A glycine, the only amino acid without a side chain, left an opening among the leucines, valines and alanines on a helical face of the target, a bacterial nucleotidyltransferase. A 70-residue minibinder was modelled against this face and altered one mutation at a time, with each mutant compared against the best design so far, the current lead. All structures and changes in binding came from calculations on predicted interfaces, and none was measured.

Target sequence: MALEKERLQKKYKKAIDALATLQEALVDLNESQTLAQCAQRDPERLYKTFRDSLVQRFEYTFDTTWKYLGEYLPAQGRILEIKTPKAIFRECLKAKLLSEKEVIQAIKMVDHRNLTAHGYDELLVEEISGSIPVYAVLLGALLLRAKITE

Starting binder sequence: QSKREERKEFLEKAKKNAEYLAKKGNKSAEIIFKIFLSALESAKDDEQFSSAMDFAKDLLIEVMEAAKKQ

A model of the two together, with the target as the first chain:
């Protein structure tokens, strides 16, 4: 019991730390044009570099968050037939960790995450990166609501 | 415009809340609150800001209430 709680706490911290890097990447992307001008760098190239970083931080935060929830929900007494991101987010709806509006966005987030695993072109990466602010809020809400009681 | 002034006032108040969370030492609440702020700040127009606000506003309140109970 104590070792299982410590393992769960480590996974929670990993997800929170990932979310912090995602937050930093959002700030960096928002400041990319100003930074490029100050450093006399190509603004389009710097934007794309920060956009790629943002996508990677999103992937990592997404992965650490749903894997944490996959341990958290059973610890709360819930039964998971399968441990896939969509199944976990649907269980979060039943557990009232997500609203119906939020779970619709969570499913879209899973579809976007899956697309990043298969490679993507310029139009797709711009679409995904444009949605990441909403996804970051969703991941933050999940971690807030699924915080381990001390 | 009035909406722009409301957005600016909300963001300024939210910055003060983030400073409060940092002083309380609740690191996870601080990070979560900052992610919500970053999402609002990334909005390119009033439509994106309104969408982000509708999604995040109750969550920002939820974070502040949770942090105060610690």
């Amino acid at each position: 019991m104590a070792l299982e709680k410590e393992r769960l706490q480590k996974k929670y911290k990993k997800a929170i730390d990932a979310l912090a890097t995602l937050q930093e990447a959002l700030v960096d992307l928002n400041e990319s044009q100003t930074l490029a001008q100050c450093a006399q760098r190509d603004p389009e190239r710097l934007y794309k570099t920060f956009r790629d970083s943002l996508v990677q931080r999103f992937e990592y935060t997404f992965d650490t968050t749903w894997k944490y929830l996959g341990e958290y929900l059973p610890a709360q007494g819930r039964i998971l037939e399968i441990k896939t991101p969509k199944a976990i987010f649907r269980e979060c709806l039943k557990a009232k960790l997500l609203s119906e509006k939020e779970v619709i966005q969570a499913i879209k987030m899973v579809d976007h995450r899956n697309l990043t695993a298969h490679g993507y072109d310029e139009l797709l990466v711009e679409e995904i990166s444009g949605s990441i602010p909403v996804y970051a809020v969703l991941l933050g809400a999940l971690l807030l609501r699924a915080k381990i009681t001390e | 415009q009035s909406k722009r002034e409301e957005r600016k006032e909300f963001l300024e108040k939210a910055k003060k809340n983030a400073e409060y969370l940092a002083k309380k030492g609740n690191k996870s609440a601080e990070i979560i609150f900052k992610i919500f702020l970053s999402a609002l700040e990334s909005a390119k127009d009033d439509e994106q800001f309104s969408s982000a606000m509708d999604f995040a506003k109750d969550l920002l309140i939820e974070v502040m209430e949770a942090a105060k109970k610690q």

The glycine was the target's G140. In the starting model, the binder's second helix covered it with I32 and F36, while I31 and I35 from the same helix lay against target residues L19 and A20 or L19, Q23 and A136, respectively. The binder's third helix contributed F55, L59, E62 and V63, with E62 forming a salt bridge to the target's R145.

## Mutant S38D

S38D, in the binder's second helix, was disfavored by the calculation, and the starting design remained the lead. The serine had formed a hydrogen bond with the target's Q23 and rested against its L26. Aspartate kept the hydrogen bond but lost the leucine contact. A carboxylate is costly to strip of water, so it may have been a poorer neighbor for leucine than a small, neutral hydroxyl.

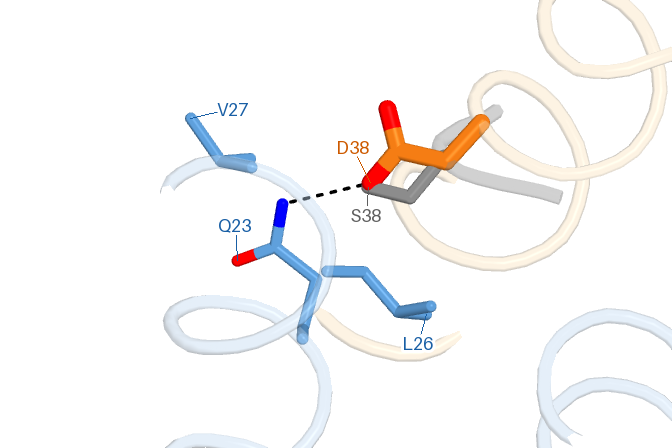
S38D beside target residues Q23, L26 and V27, with the old side chain in gray, the new one in orange and the target's residues in blue. Here and below, any dashes link polar atoms that lie close in one sampled model; the text follows the consensus of the predictions, so the two can differ.

## Mutant F55W

In the third helix, F55W was predicted to be harmless but no improvement, and it was not kept. Phenylalanine had touched the target's E102, V134, V137 and L138, whereas tryptophan reached only the valines. The binder's A39 also lost contact with the target's P133. The larger ring apparently served as well as the smaller one, without covering more of the target.

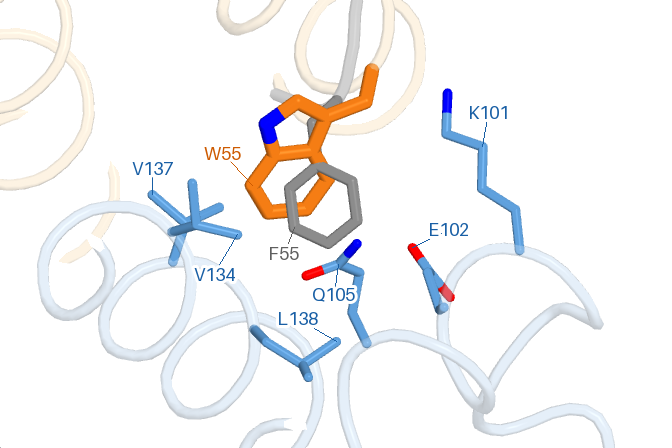
F55W with target residues K101, E102, Q105, V134, V137 and L138.

## Mutant D54E

The neighboring mutation D54E was expected to leave affinity essentially unchanged and was set aside. Aspartate had only grazed the target's K101, and the longer glutamate found no stable partner. An acid near a lysine can look like a salt bridge in waiting, but extra reach did not produce one here.

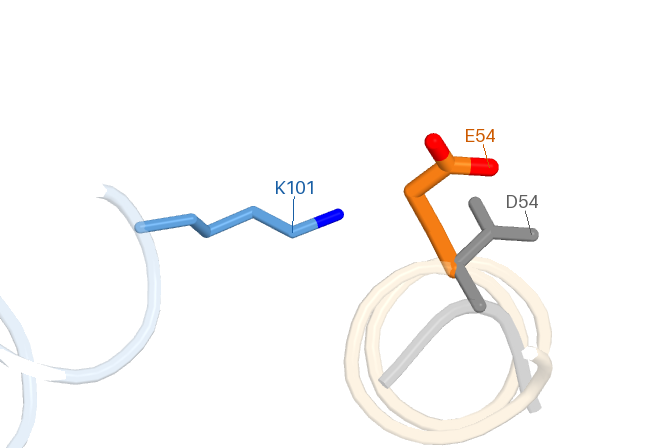
D54E near the target's K101.

## Mutant I31F

I31F, in the second helix, underperformed the current lead in silico. Phenylalanine met the same target residues as isoleucine, L19 and A20. Elsewhere, the binder's K34 came away from the target's Q23, and a salt bridge appeared between binder K44 and target E126. The rigid ring may have nudged the helix out of position while gaining no partner of its own.

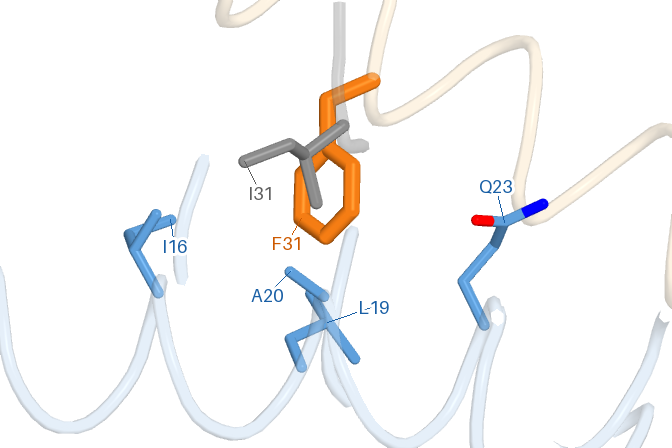
I31F among target residues I16, L19, A20 and Q23.

## Mutant L59M

The calculation was indifferent to L59M in the third helix, so leucine stayed. It had contacted the target's A141, and the flexible methionine extended this to E102, V137 and L138. The position evidently accepted another nonpolar side chain, although touching more of the target brought no predicted benefit.

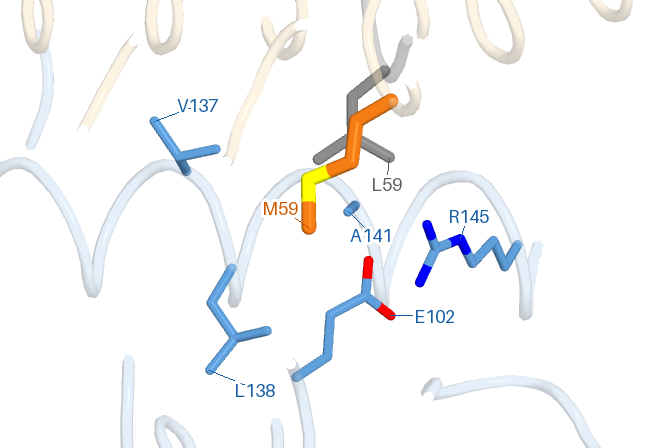
L59M with target residues E102, V137, L138, A141 and R145.

## Mutant Q70V

Q70V, at the binder's C-terminus, performed about as well as the current lead in silico and was not adopted. Glutamine had brushed the target's K147, while valine made no lasting contact. The salt bridge between binder K44 and target E126 appeared again, without any overall gain. The terminal side chain seemed to contribute little in this design.

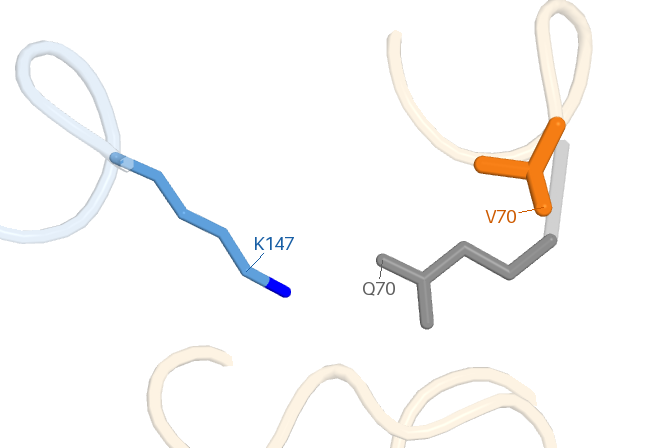
Q70V near the target's K147.

## Mutant A39Y

A39Y, in the second helix, was expected to enhance affinity greatly, and this mutant became the current lead. Alanine had reached only the target's P133, but tyrosine spread across P133, V134 and V137. Proline and valine offer nonpolar surfaces well suited to an aromatic ring, so the tyrosine probably covered a patch that a methyl group had left exposed. The gain came even though binder S38 lost contact with target L26, and binder F55 with target E102.

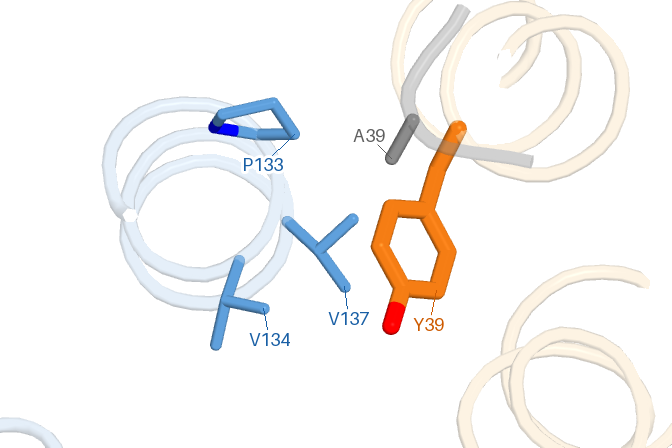
A39Y against target residues P133, V134 and V137.

## Mutant S28D

On the new lead, S28D near the start of the second helix was expected neither to help nor to hurt, and serine was retained. It had lain against the target's I16 and formed a hydrogen bond to K147. Aspartate kept the I16 contact, added the target's Y12 and made a salt bridge with K147. Exchanging one polar interaction for another may have gained little because the charges also had to shed water.

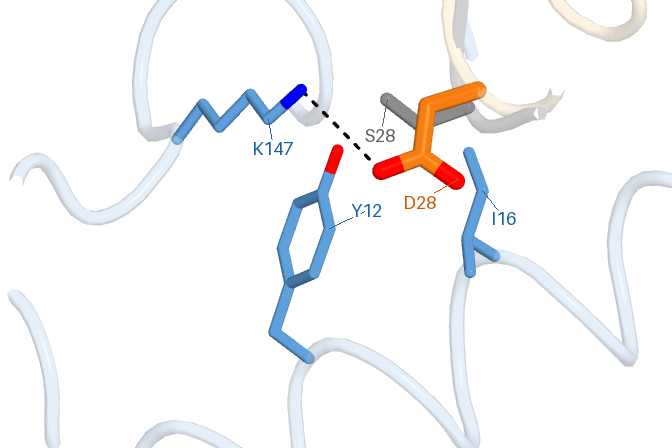
S28D with target residues Y12, I16 and K147.

## Mutant A66D

A66D, late in the third helix, was predicted to be neutral and was not carried forward. Alanine had made only glancing contact with the target's L144. Aspartate settled against that leucine and formed a salt bridge with the target's K147, but the binder's S28 lost its hydrogen bond to the same lysine. In effect, K147 seemed to have changed partners.

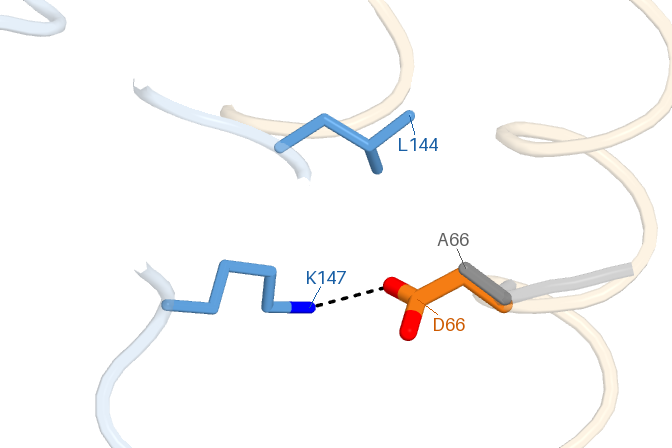
A66D beside target residues L144 and K147.

## Mutant Q70Y

The terminal mutation Q70Y was expected to reduce affinity and was dropped. Like valine before it, tyrosine failed to hold the faint contact that glutamine made with the target's K147. This time the hydrogen bond from binder S28 to K147 disappeared too. The bulky ring may have disturbed the lysine's surroundings, though A66D had lost that bond without a net penalty, so the contacts gave only a partial explanation.

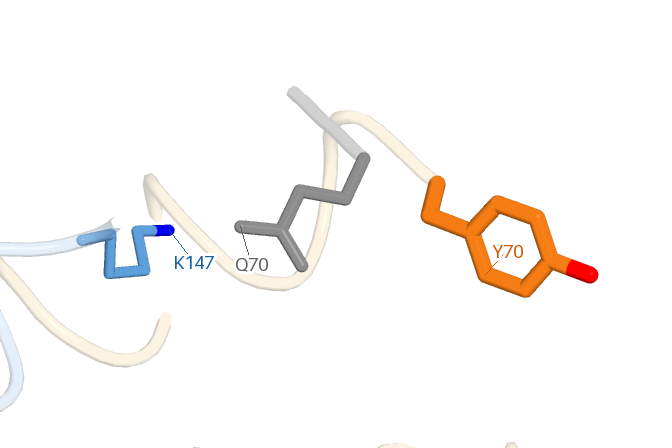
Q70Y near the target's K147.

## Mutant Y39V

Y39V, in the second helix, was strongly disfavored by the calculation, and tyrosine stayed. Valine kept the target's P133 but could not reach V134 or V137. The binder's S28, I32 and F36 also lost their respective contacts with target K147, I16 and G140, and a new backbone hydrogen bond between binder S38 and target N30 did not compensate. Taken with the original alanine, this suggested that position 39 needed a side chain large enough to span the patch, and that nonpolar character alone was insufficient.

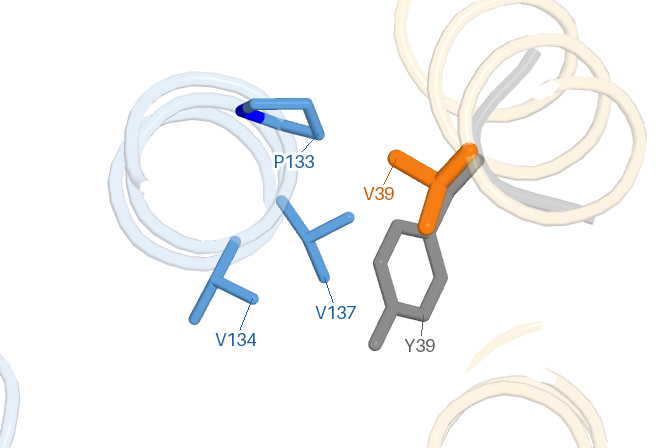
Y39V with target residues P133, V134 and V137.

## Mutant S38M

S38M, one residue earlier in that helix, was predicted to be harmful and was discarded. Methionine gave up serine's hydrogen bond to the target's Q23 and instead lay against L26, V27 and N30. The start of the helix also rearranged: binder K27 took over target I16 from S28 and I32, while S28 left target K147 for L143 and L144. Since aspartate had also fared worse than serine, the position appeared to suit a side chain that was both small and neutral.

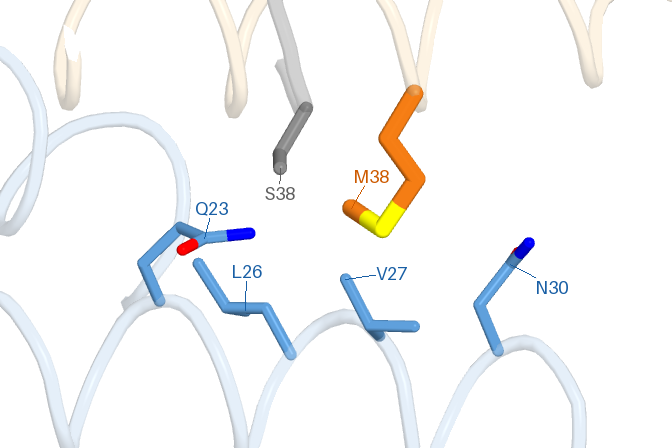
S38M among target residues Q23, L26, V27 and N30.

## Mutant N26W

In the loop before the second helix, N26W was expected to hurt considerably, so asparagine was kept. It had been in marginal contact with the target's K147, and tryptophan made no consistent contact at all. Binder S38 regained target L26, but S28, I32 and F36 lost their contacts with target K147, I16 and G140. Asparagine often supports tight turns, and replacing it may have changed how the loop positioned the helix.

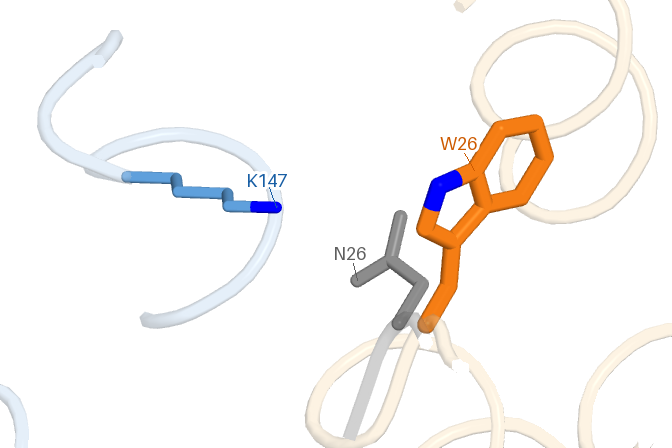
N26W near the target's K147.

## Mutant L59R

L59R, in the third helix, underperformed in silico and left the lead unchanged. Leucine's contact with the target's A141 gave way to a salt bridge with E102, but the arginine also came close to the like charge of the target's R145. In addition, binder F36 lost contact with target G140. Repulsion and lost nonpolar contact plausibly outweighed the new ion pair.

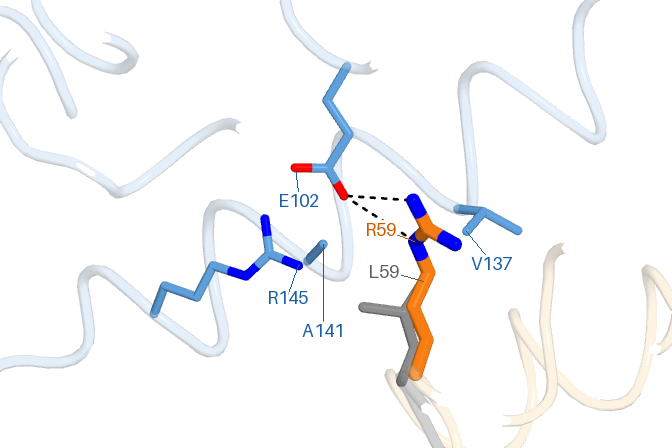
L59R with target residues E102, V137, A141 and R145.

## Mutant I35V

The calculation favored I35V, in the middle of the second helix, and it joined A39Y in the current lead. Valine touched the same target residues as isoleucine: L19, Q23, A136 and V137. The contacts therefore did not explain the gain. One possibility is that removing a single carbon relieved crowding while preserving a branched, nonpolar side chain.

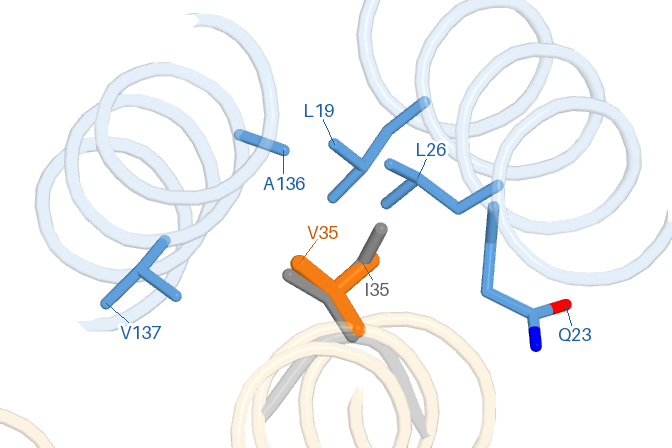
I35V among target residues L19, Q23, L26, A136 and V137.

## Mutant L59E

L59E, in the third helix, was expected to reduce affinity sharply and was not kept. In this lead, leucine only skimmed the target's E102, V137, A141 and R145. Glutamate formed a salt bridge with R145 but approached the like charge of E102, mirroring the arginine mutant. With opposite target charges flanking the position, either charge on the binder probably met repulsion along with attraction, whereas leucine and methionine avoided the conflict.

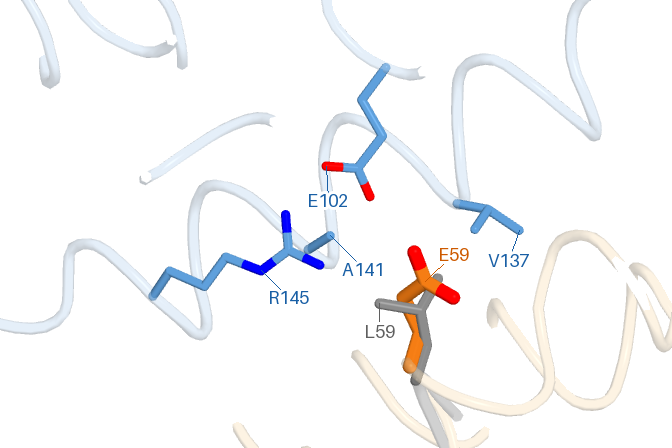
L59E with target residues E102, V137, A141 and R145.

## The resulting design and the target's preferences

The best design overall was I35V+A39Y, which far outperformed the starting binder in silico and had a confidently predicted interface.

Final binder sequence: QSKREERKEFLEKAKKNAEYLAKKGNKSAEIIFKVFLSYLESAKDDEQFSSAMDFAKDLLIEVMEAAKKQ

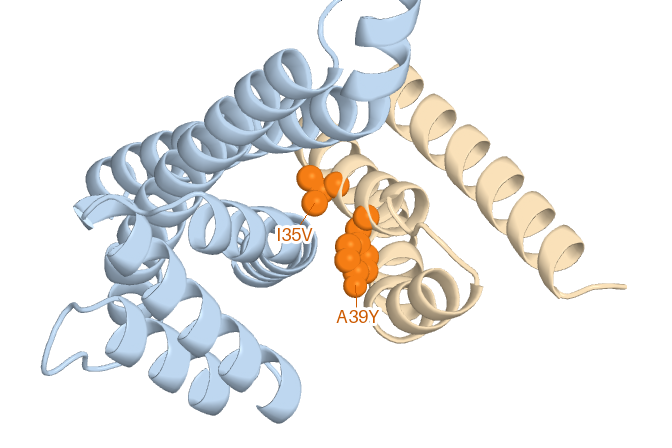
The whole final complex, with the target in pale blue, the binder in pale orange and the side chains changed by I35V+A39Y as orange spheres.

The predictions favored a closely fitted, largely nonpolar second helix. Binder position 39 was best served by a large aromatic side chain over the target's P133, V134 and V137. Position 35 preferred valine to isoleucine, position 31 isoleucine to phenylalanine, and position 38 a small, neutral hydrogen-bonding partner for the target's Q23. The binder's I32 and F36 covered target G140, though neither was varied.

On the third helix, the calculations accepted either aromatic tried at position 55, against the target's V134 and V137, and an uncharged, nonpolar residue at position 59. The binder's E62 and V63, also untested, lay against target L144, with E62 bridging to R145. The predictions argued against a charge at position 59, aspartate or methionine at 38, a small side chain at 39, and bulky aromatics at loop positions 26 and 70. New salt bridges to the target's K147 brought no computed advantage, and the largest predicted gain came from covering nonpolar target surface with a side chain of suitable size.